User: The binder covers a patch of strands and neighboring loops on the pig carbohydrate-binding protein AWN.

Target: AWNRRSRSCGGVLRDPPGKIFNSDGPQKDCVWTIKVKPHFHVVLAIPPLNLSCGKEYVELLDGPPGSEIIGKICGGISLVFRSSSNIATIKYLRTSGQRASPFHIYYYADPEGPLQFPYFDRQTIIATEKNIP

Starting minibinder: MTLEELLAKMGLPIPEFDEQTIRQILRQLKIMAKYYNPEQIREGAEILVDFIFDVAGIEPSKKTFERSKQILIDQLNKMRNQ

Computed backbone of the complex, before any changes:
């Protein structure tokens, strides 16, 4: 209990593949920064979220905290995002008094440069604005 | 093996995943087969199985989860030998 920081809100994550888990807790906002090896990209695979739109949402940042916000998500279909560099950030935000909805987001390292198999089209996906207050 | 056949072995119905999600699952399988050592394959398979069931909206039993993970590991090992 006393060392529950591995299940706590936020952190820096360096060992893809992996997942983050959001749950209700004392902290209102949570920030996960995923860092992979140079010359790799972060891929975030986001299952359909079922958040309380208007009261909680996820922000995706293409880089470390403070980077450009490229998406805000509270629900909808599954999404995949591939960072332009070796860093991506997930922020979870909620209004005061809102219980945090549980969810996972999955992350992978994706090599830079050509693969020996067919490349997917660009996977830069921005969640629709209608799902974010 | 096709992704549909793989999912069927995991006990999932004909997949309702959108095309972009399917392409990403396939890409991750290829990357793991090419770049991951055996320990990373076991960890990656677990994470990928978690994602697949999460997207499908299904919470698997422990037995189903472990079986699904092994199916994925077996497929990844086959791909490494190609």
């Amino acid at each position: 209990a006393w060392n529950r920081r591995s299940r706590s809100c936020g952190g820096v994550l360096r060992d893809p593949p992996g997942k983050i888990f959001n749950s209700d807790g004392p902290q209102k906002d949570c920030v996960w920064t995923i860092k992979v090896k140079p010359h790799f990209h972060v891929v975030l695979a986001i299952p359909p979220l079922n958040l309380s739109c208007g009261k909680e949402y996820v922000e995706l940042l293409d880089g470390p905290p403070g980077s450009e916000i490229i998406g805000k998500i509270c629900g909808g279909i599954s999404l995949v995002f591939r960072s332009s560099s070796n860093i991506a950030t997930i922020k979870y935000l909620r209004t005061s008094g809102q219980r945090a909805s549980p969810f996972h987001i999955y992350y992978y390292a994706d090599p830079e440069g050509p693969l020996q198999f067919p490349y997917f089209d660009r996977q830069t996906i921005i969640a629709t604005e209608k799902n974010i207050p | 093996m096709t992704l549909e056949e793989l999912l069927a072995k995991m006990g999932l119905p004909i997949p309702e995943f959108d095309e972009q999600t399917i392409r990403q699952i396939l890409r991750q399988l290829k990357i793991m087969a090419k770049y991951y050592n055996p320990e990373q394959i076991r960890e990656g398979a677990e994470i990928l199985v978690d994602f697949i069931f999460d997207v499908a909206g299904i919470e698997p039993s422990k037995k189903t989860f472990e079986r699904s993970k092994q199916i994925l590991i077996d497929q990844l090992n086959k791909m490494r030998n190609q």

How do they meet?

Reply: Binder helix 2 runs past target V80, Y108 and D110, while helix 3 covers target K19, P47 and Y106. All structures and outcomes here are computed predictions, with no binding measured.

User: Binder R27 forms a salt bridge with target D110, and binder I31 touches target D110 and P111. If we make R27N and I31Y, do we lose predicted affinity?

Reply: Yes, it falls sharply. N27 hydrogen-bonds to target D110 and Y119, Y31 meets target F40 and A109, and the binder shifts. Lost charge or added bulk could be responsible.

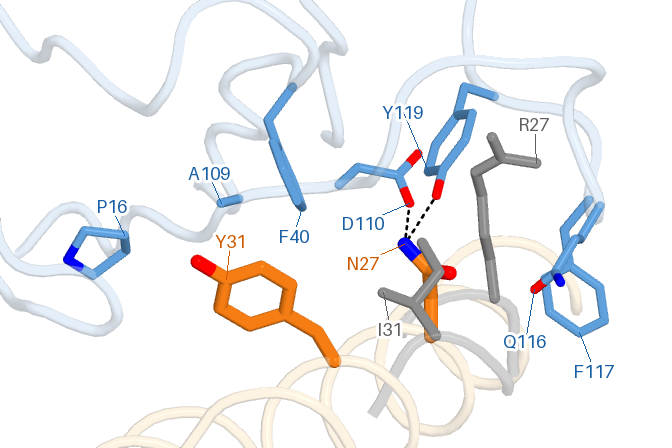
R27N and I31Y near target F40, A109, D110 and Y119, with old side chains gray, new ones orange and target residues blue. Here and below, any dashes link polar atoms that lie close in one sampled model; the text follows the consensus of the predictions, so the two can differ.

User: Binder loop residue D18 grazes target I77 and S78. Is D18N a gain-of-affinity mutation?

Reply: Yes, predicted affinity improves greatly, and this variant becomes the baseline, the design that we mutate and compare against. N18 hydrogen-bonds to the backbone and side chain of target S78, probably because an amide can donate hydrogen bonds where a carboxylate cannot.

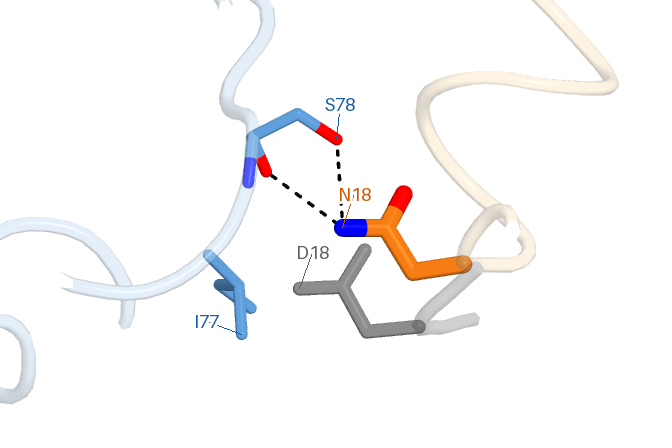
D18N beside target I77 and S78.

User: Binder E43, in helix 3, has no steady target contact. Does E43D impair binding?

Reply: Yes, modelled binding is impaired, so E43 stays. The shorter D43 brushes target P17 and the pose changes, but the contacts offer no clear explanation.

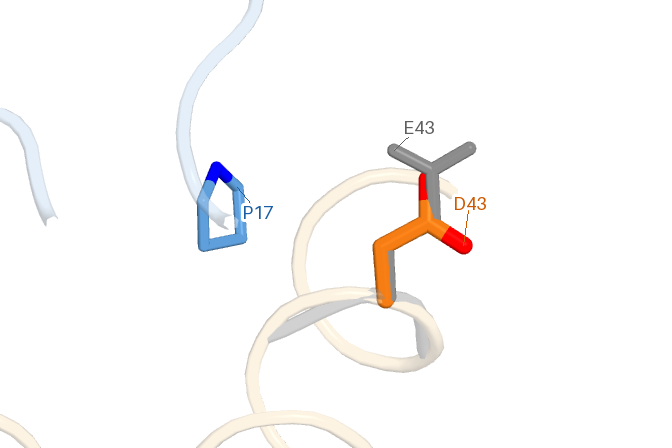
E43D near target P17, with the old binder laid onto the new pose.

User: Binder Q20 touches target L79, V80, Y119 and F120, hydrogen-bonding to the V80 backbone, while binder E46 touches target W2. Is the effect of Q20F with E46F positive, negative, or null?

Reply: Null in the prediction, and neither is kept. F20 makes only glancing contacts, and F46 still rests on target W2. New contacts near the shifted binder's N-terminus may offset the losses.

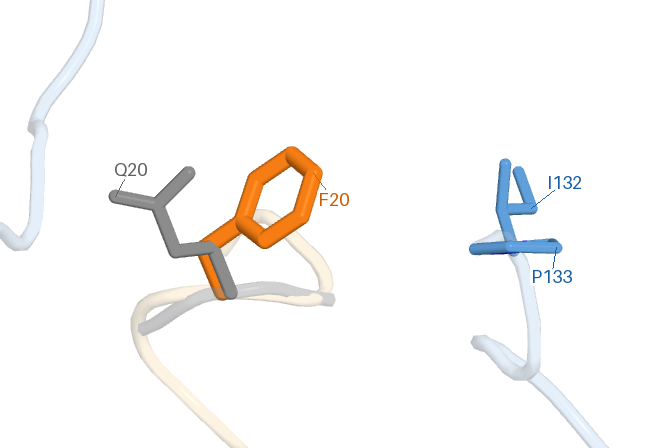
Q20F near target I132 and P133, with the old binder overlaid on the new pose.

User: Binder Q24, in helix 2, lies against target V43 and V80. Assess whether Q24Y damages binding.

Reply: It doesn't; predicted binding improves slightly, and Y24 joins the baseline. The ring keeps both contacts and adds target A45 and Y108 as the binder resettles. It probably covers this largely nonpolar patch better than glutamine does.

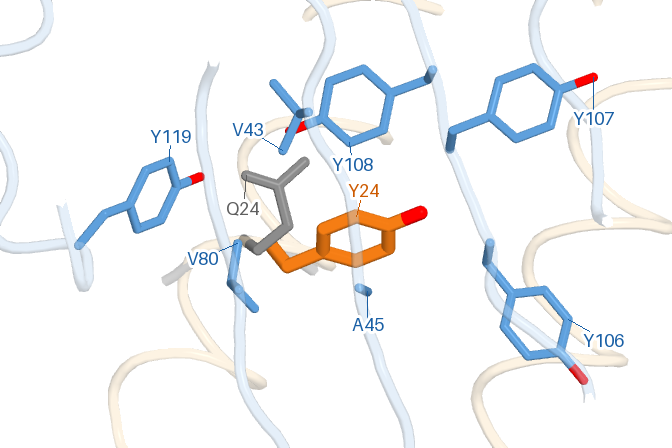
Q24Y among target V43, A45, V80 and Y108.

User: If we make Y24H, changing the ring on that patch, do we lose affinity?

Reply: No, predicted affinity is about the same, and Y24 stays. In a shifted pose, H24 loses target V43 but retains A45, V80 and Y108, which suggests that a smaller ring can do much of tyrosine's job.

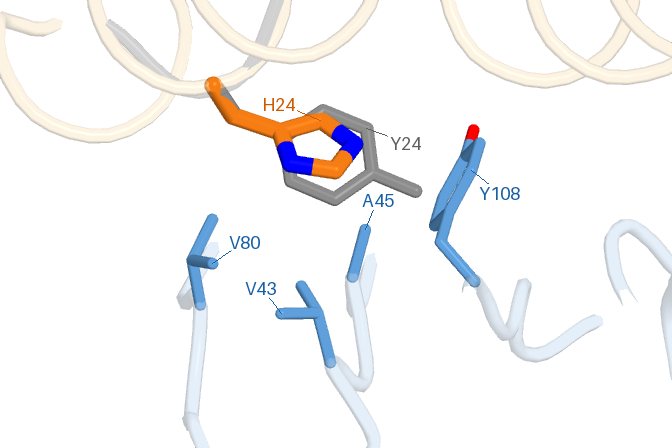
Y24H by target V43, A45, V80 and Y108, with the old binder overlaid on the new pose.

User: Binder E19, in helix 2, makes no lasting target contact. Does E19L raise affinity?

Reply: No, it greatly reduces predicted affinity and is dropped. L19 skims target T128 and E129, the binder moves, and its R27 loses contact with target Y108 and a salt bridge to E112. The cost may therefore be indirect.

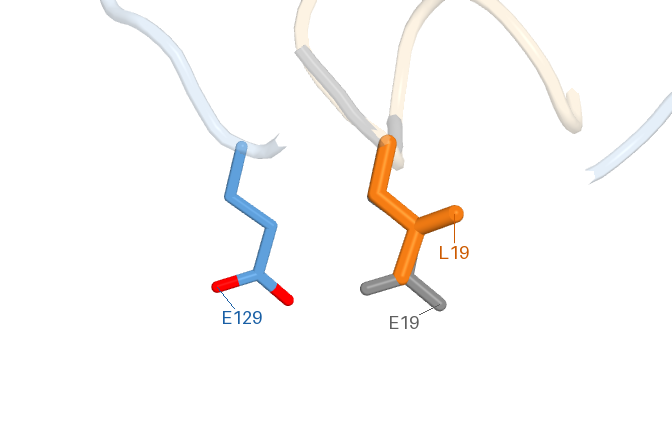
E19L near target E129, with the old binder overlaid on the new pose.

User: Binder T21 hydrogen-bonds to target S78, and binder Y24 covers the nonpolar patch. Do T21V and Y24F together impair binding?

Reply: No, they slightly improve modelled binding, and both enter the baseline. V21 only brushes target S78 and V80, while F24 keeps the patch and adds target Y119 in an adjusted pose. A less polar ring may suit the site, but neither mutation can be credited alone.

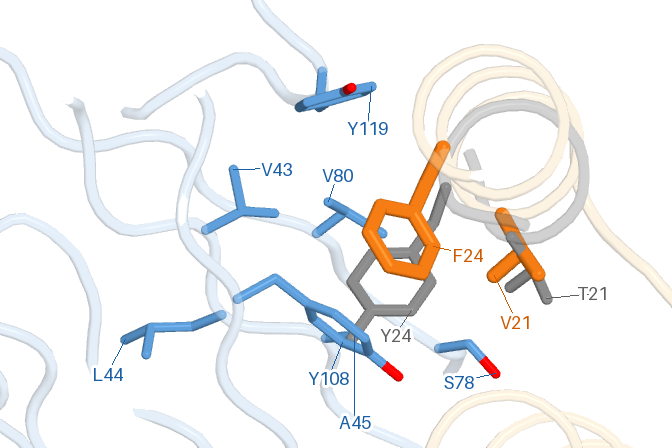
T21V and Y24F with target V43, A45, S78, V80, Y108 and Y119.

User: Binder R27, in helix 2, now pairs with target D110 and contacts G113 and L115, close to the target's like-charged R82. Is the effect of R27W positive, negative, or null?

Reply: Negative for predicted affinity, so R27 stays. W27 hydrogen-bonds to target D110 and lies against Q116 and F117, but cannot form a salt bridge. Both variants with a neutral residue here fare worse, suggesting that the charge matters.

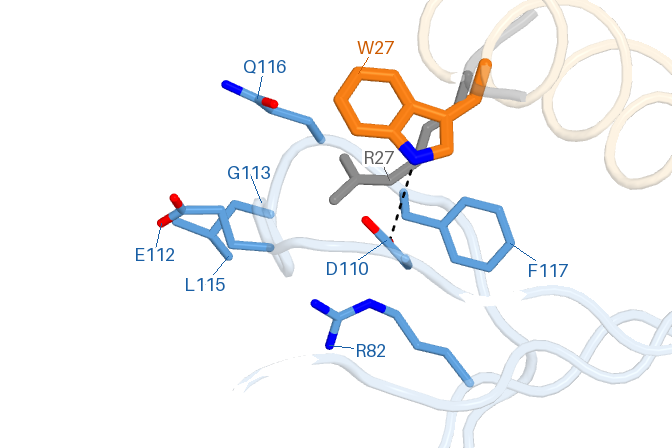
R27W among target R82, D110, L115, Q116 and F117.

User: Binder F24 touches target V43, A45, V80, Y108 and Y119. Assess whether F24V damages binding.

Reply: It does; predicted binding suffers, and F24 stays. V24 reaches only target V80 and F120. Valine is hydrophobic but apparently too short to span the patch.

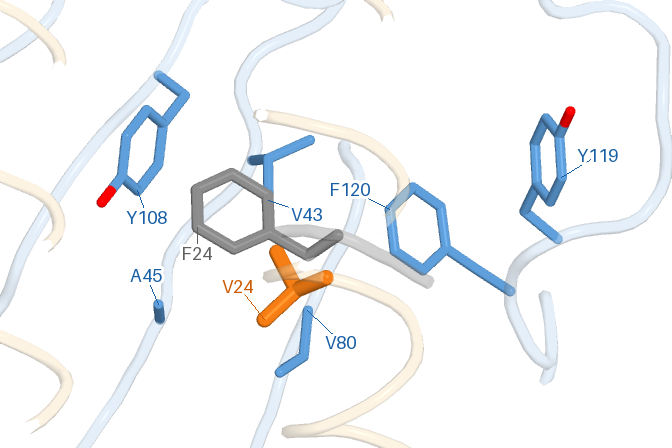
F24V among target V43, A45, V80, Y108 and F120.

User: Binder D54, in helix 3, rests on target P47 and hydrogen-bonds to target Y106. If we make D54I, do we lose affinity?

Reply: Yes, computed affinity falls slightly, so D54 stays. I54 touches both residues but cannot make that hydrogen bond. Binder D50 gains one to target Y106, perhaps softening the loss.

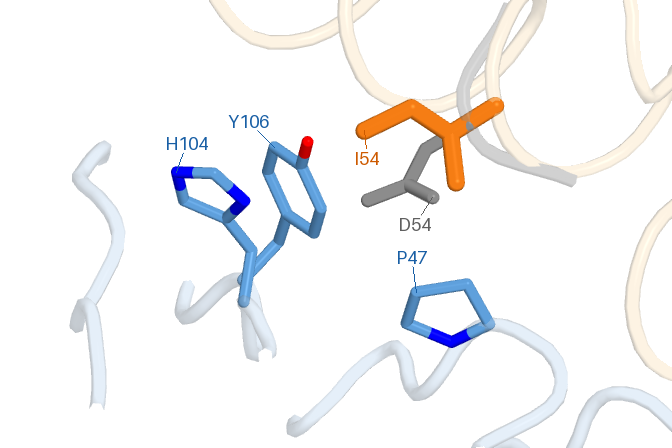
D54I beside target P47, H104 and Y106.

User: Binder F24 spans the patch around target V43 and V80. Is F24H a gain-of-affinity mutation?

Reply: No, it reduces predicted affinity and is not kept. H24 hydrogen-bonds to target Y108 but loses V43 and Y119 as the pose moves. Histidine roughly matches tyrosine in the earlier baseline, yet here phenylalanine's wider nonpolar contact seems preferable.

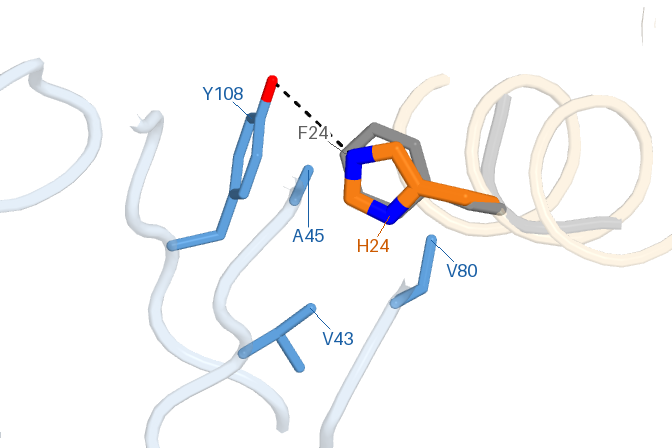
F24H by target V43, A45, V80 and Y108, with the old binder overlaid on the new pose.

User: Does F24H on that patch impair binding when paired with E43D, at a binder position with no steady contact?

Reply: Yes, predicted binding is impaired, and the baseline stands. H24 touches target A45, V80 and Y108, while D43 grazes target R4 in a shifted pose. Each mutation is unfavorable alone, and pairing them brings no rescue.

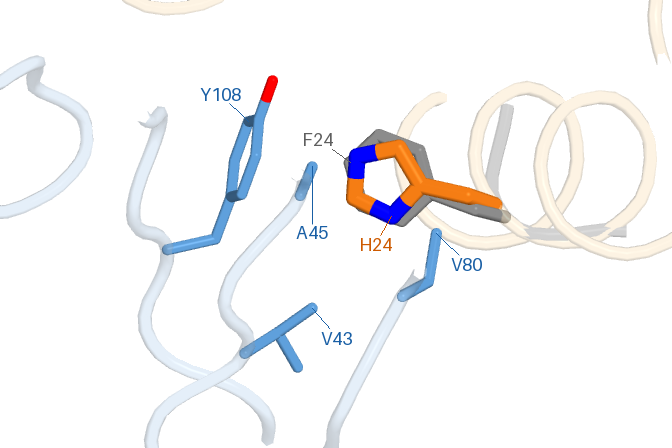
F24H in the paired variant by target V43, A45, V80 and Y108, with the old binder overlaid on the new pose.

User: Binder Q28, in helix 2, leans on target Y108. Is the effect of Q28W positive, negative, or null?

Reply: Null, as modelled, so Q28 stays. W28 adds target P17 and Y107, but binder N18 and Q20 lose their hydrogen bonds to the backbone of target S78 and V80. Gains and losses may cancel.

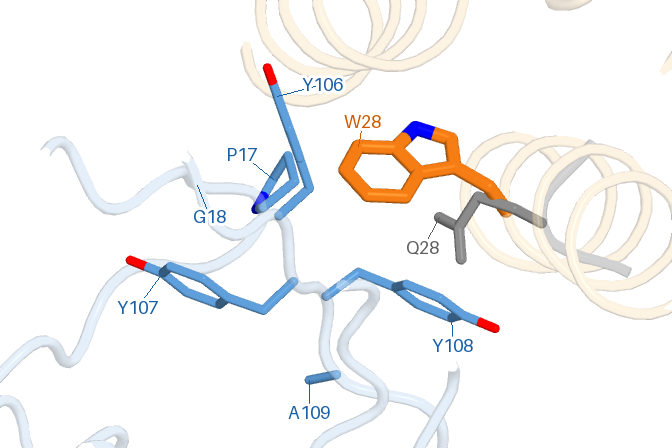
Q28W near target P17, Y107 and Y108.

User: Binder Q20, in helix 2, sits among target L79, Y119 and F120 and bonds to the target's V80 backbone. Assess whether Q20W damages binding.

Reply: It doesn't; predicted binding is stable, and the baseline is unchanged. W20 touches target I77, L79, Y119 and F120 and hydrogen-bonds to the S78 backbone, plausibly replacing what glutamine supplies.

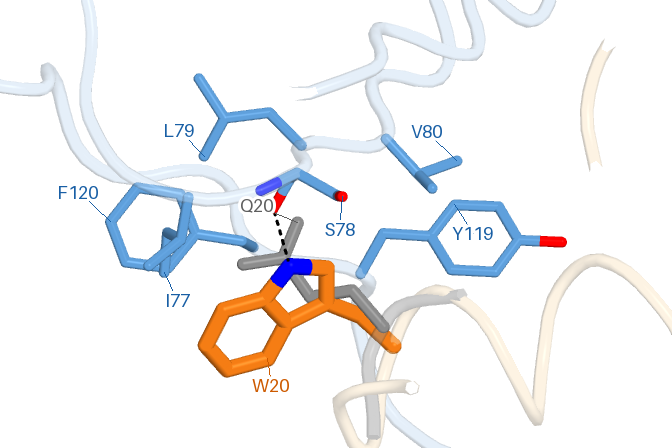
Q20W among target I77, S78, L79, Y119 and F120.

User: Binder E46, in helix 3, has no steady target contact in this baseline. If we make E46L, do we lose affinity?

Reply: No, predicted affinity holds, and E46 stays. Leucine finds no lasting partner either, which probably explains the tolerance.

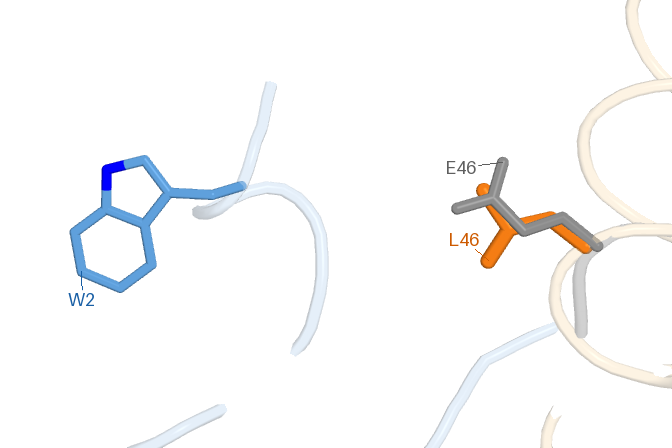
E46L with target W2.

User: Binder D50, in helix 3, forms a salt bridge with target K19 and touches target Y106. Does D50L raise affinity?

Reply: No, predicted affinity is essentially unchanged, so D50 stays. L50 lies against both residues, and the binder backbone gains hydrogen bonds to target Y108, possibly making up for the lost salt bridge.

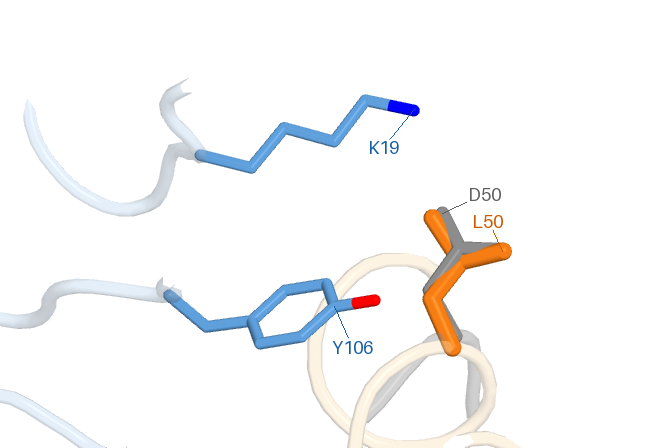
D50L beside target K19 and Y106.

User: Which variant ranks highest overall?

Reply: The one carrying D18N, T21V and Q24F relative to the start. It is predicted to bind far better than the starting design, with a confidently modelled interface.

Its sequence: MTLEELLAKMGLPIPEFNEQVIRFILRQLKIMAKYYNPEQIREGAEILVDFIFDVAGIEPSKKTFERSKQILIDQLNKMRNQ

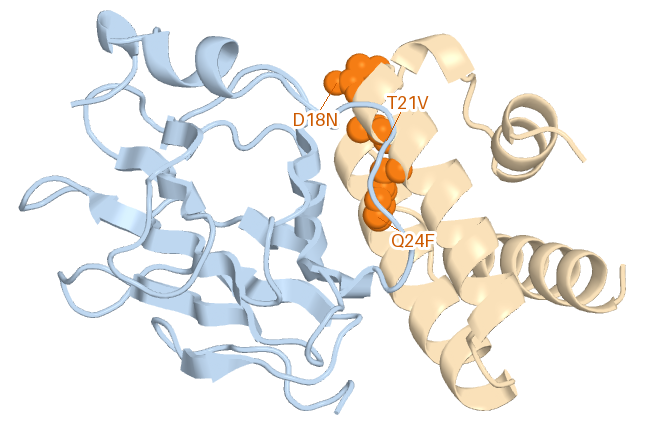
The final complex, with the target pale blue, the binder pale orange and side chains that differ from the start as orange spheres.

User: What does this target want from a binder?

Reply: The predictions favor an amide at binder position 18 to hydrogen-bond with target S78, the largest single gain. At 24 they favor an aromatic ring, preferably phenylalanine, across target V43, A45, V80 and Y108. They also favor arginine at 27 facing target D110 and, mildly, aspartate at 54 bonding to target Y106.

Binder I31, Y35, I47, F51 and V55 supply further packing, though none is varied alone. Positions 20 and 28 tolerate tryptophan, and 46 and 50 tolerate leucine, without gain.

The predictions argue against valine or histidine in place of F24, and against removing the charge at 27. They also disfavor E19L and E43D, so a binder residue without steady target contacts is not necessarily free to change.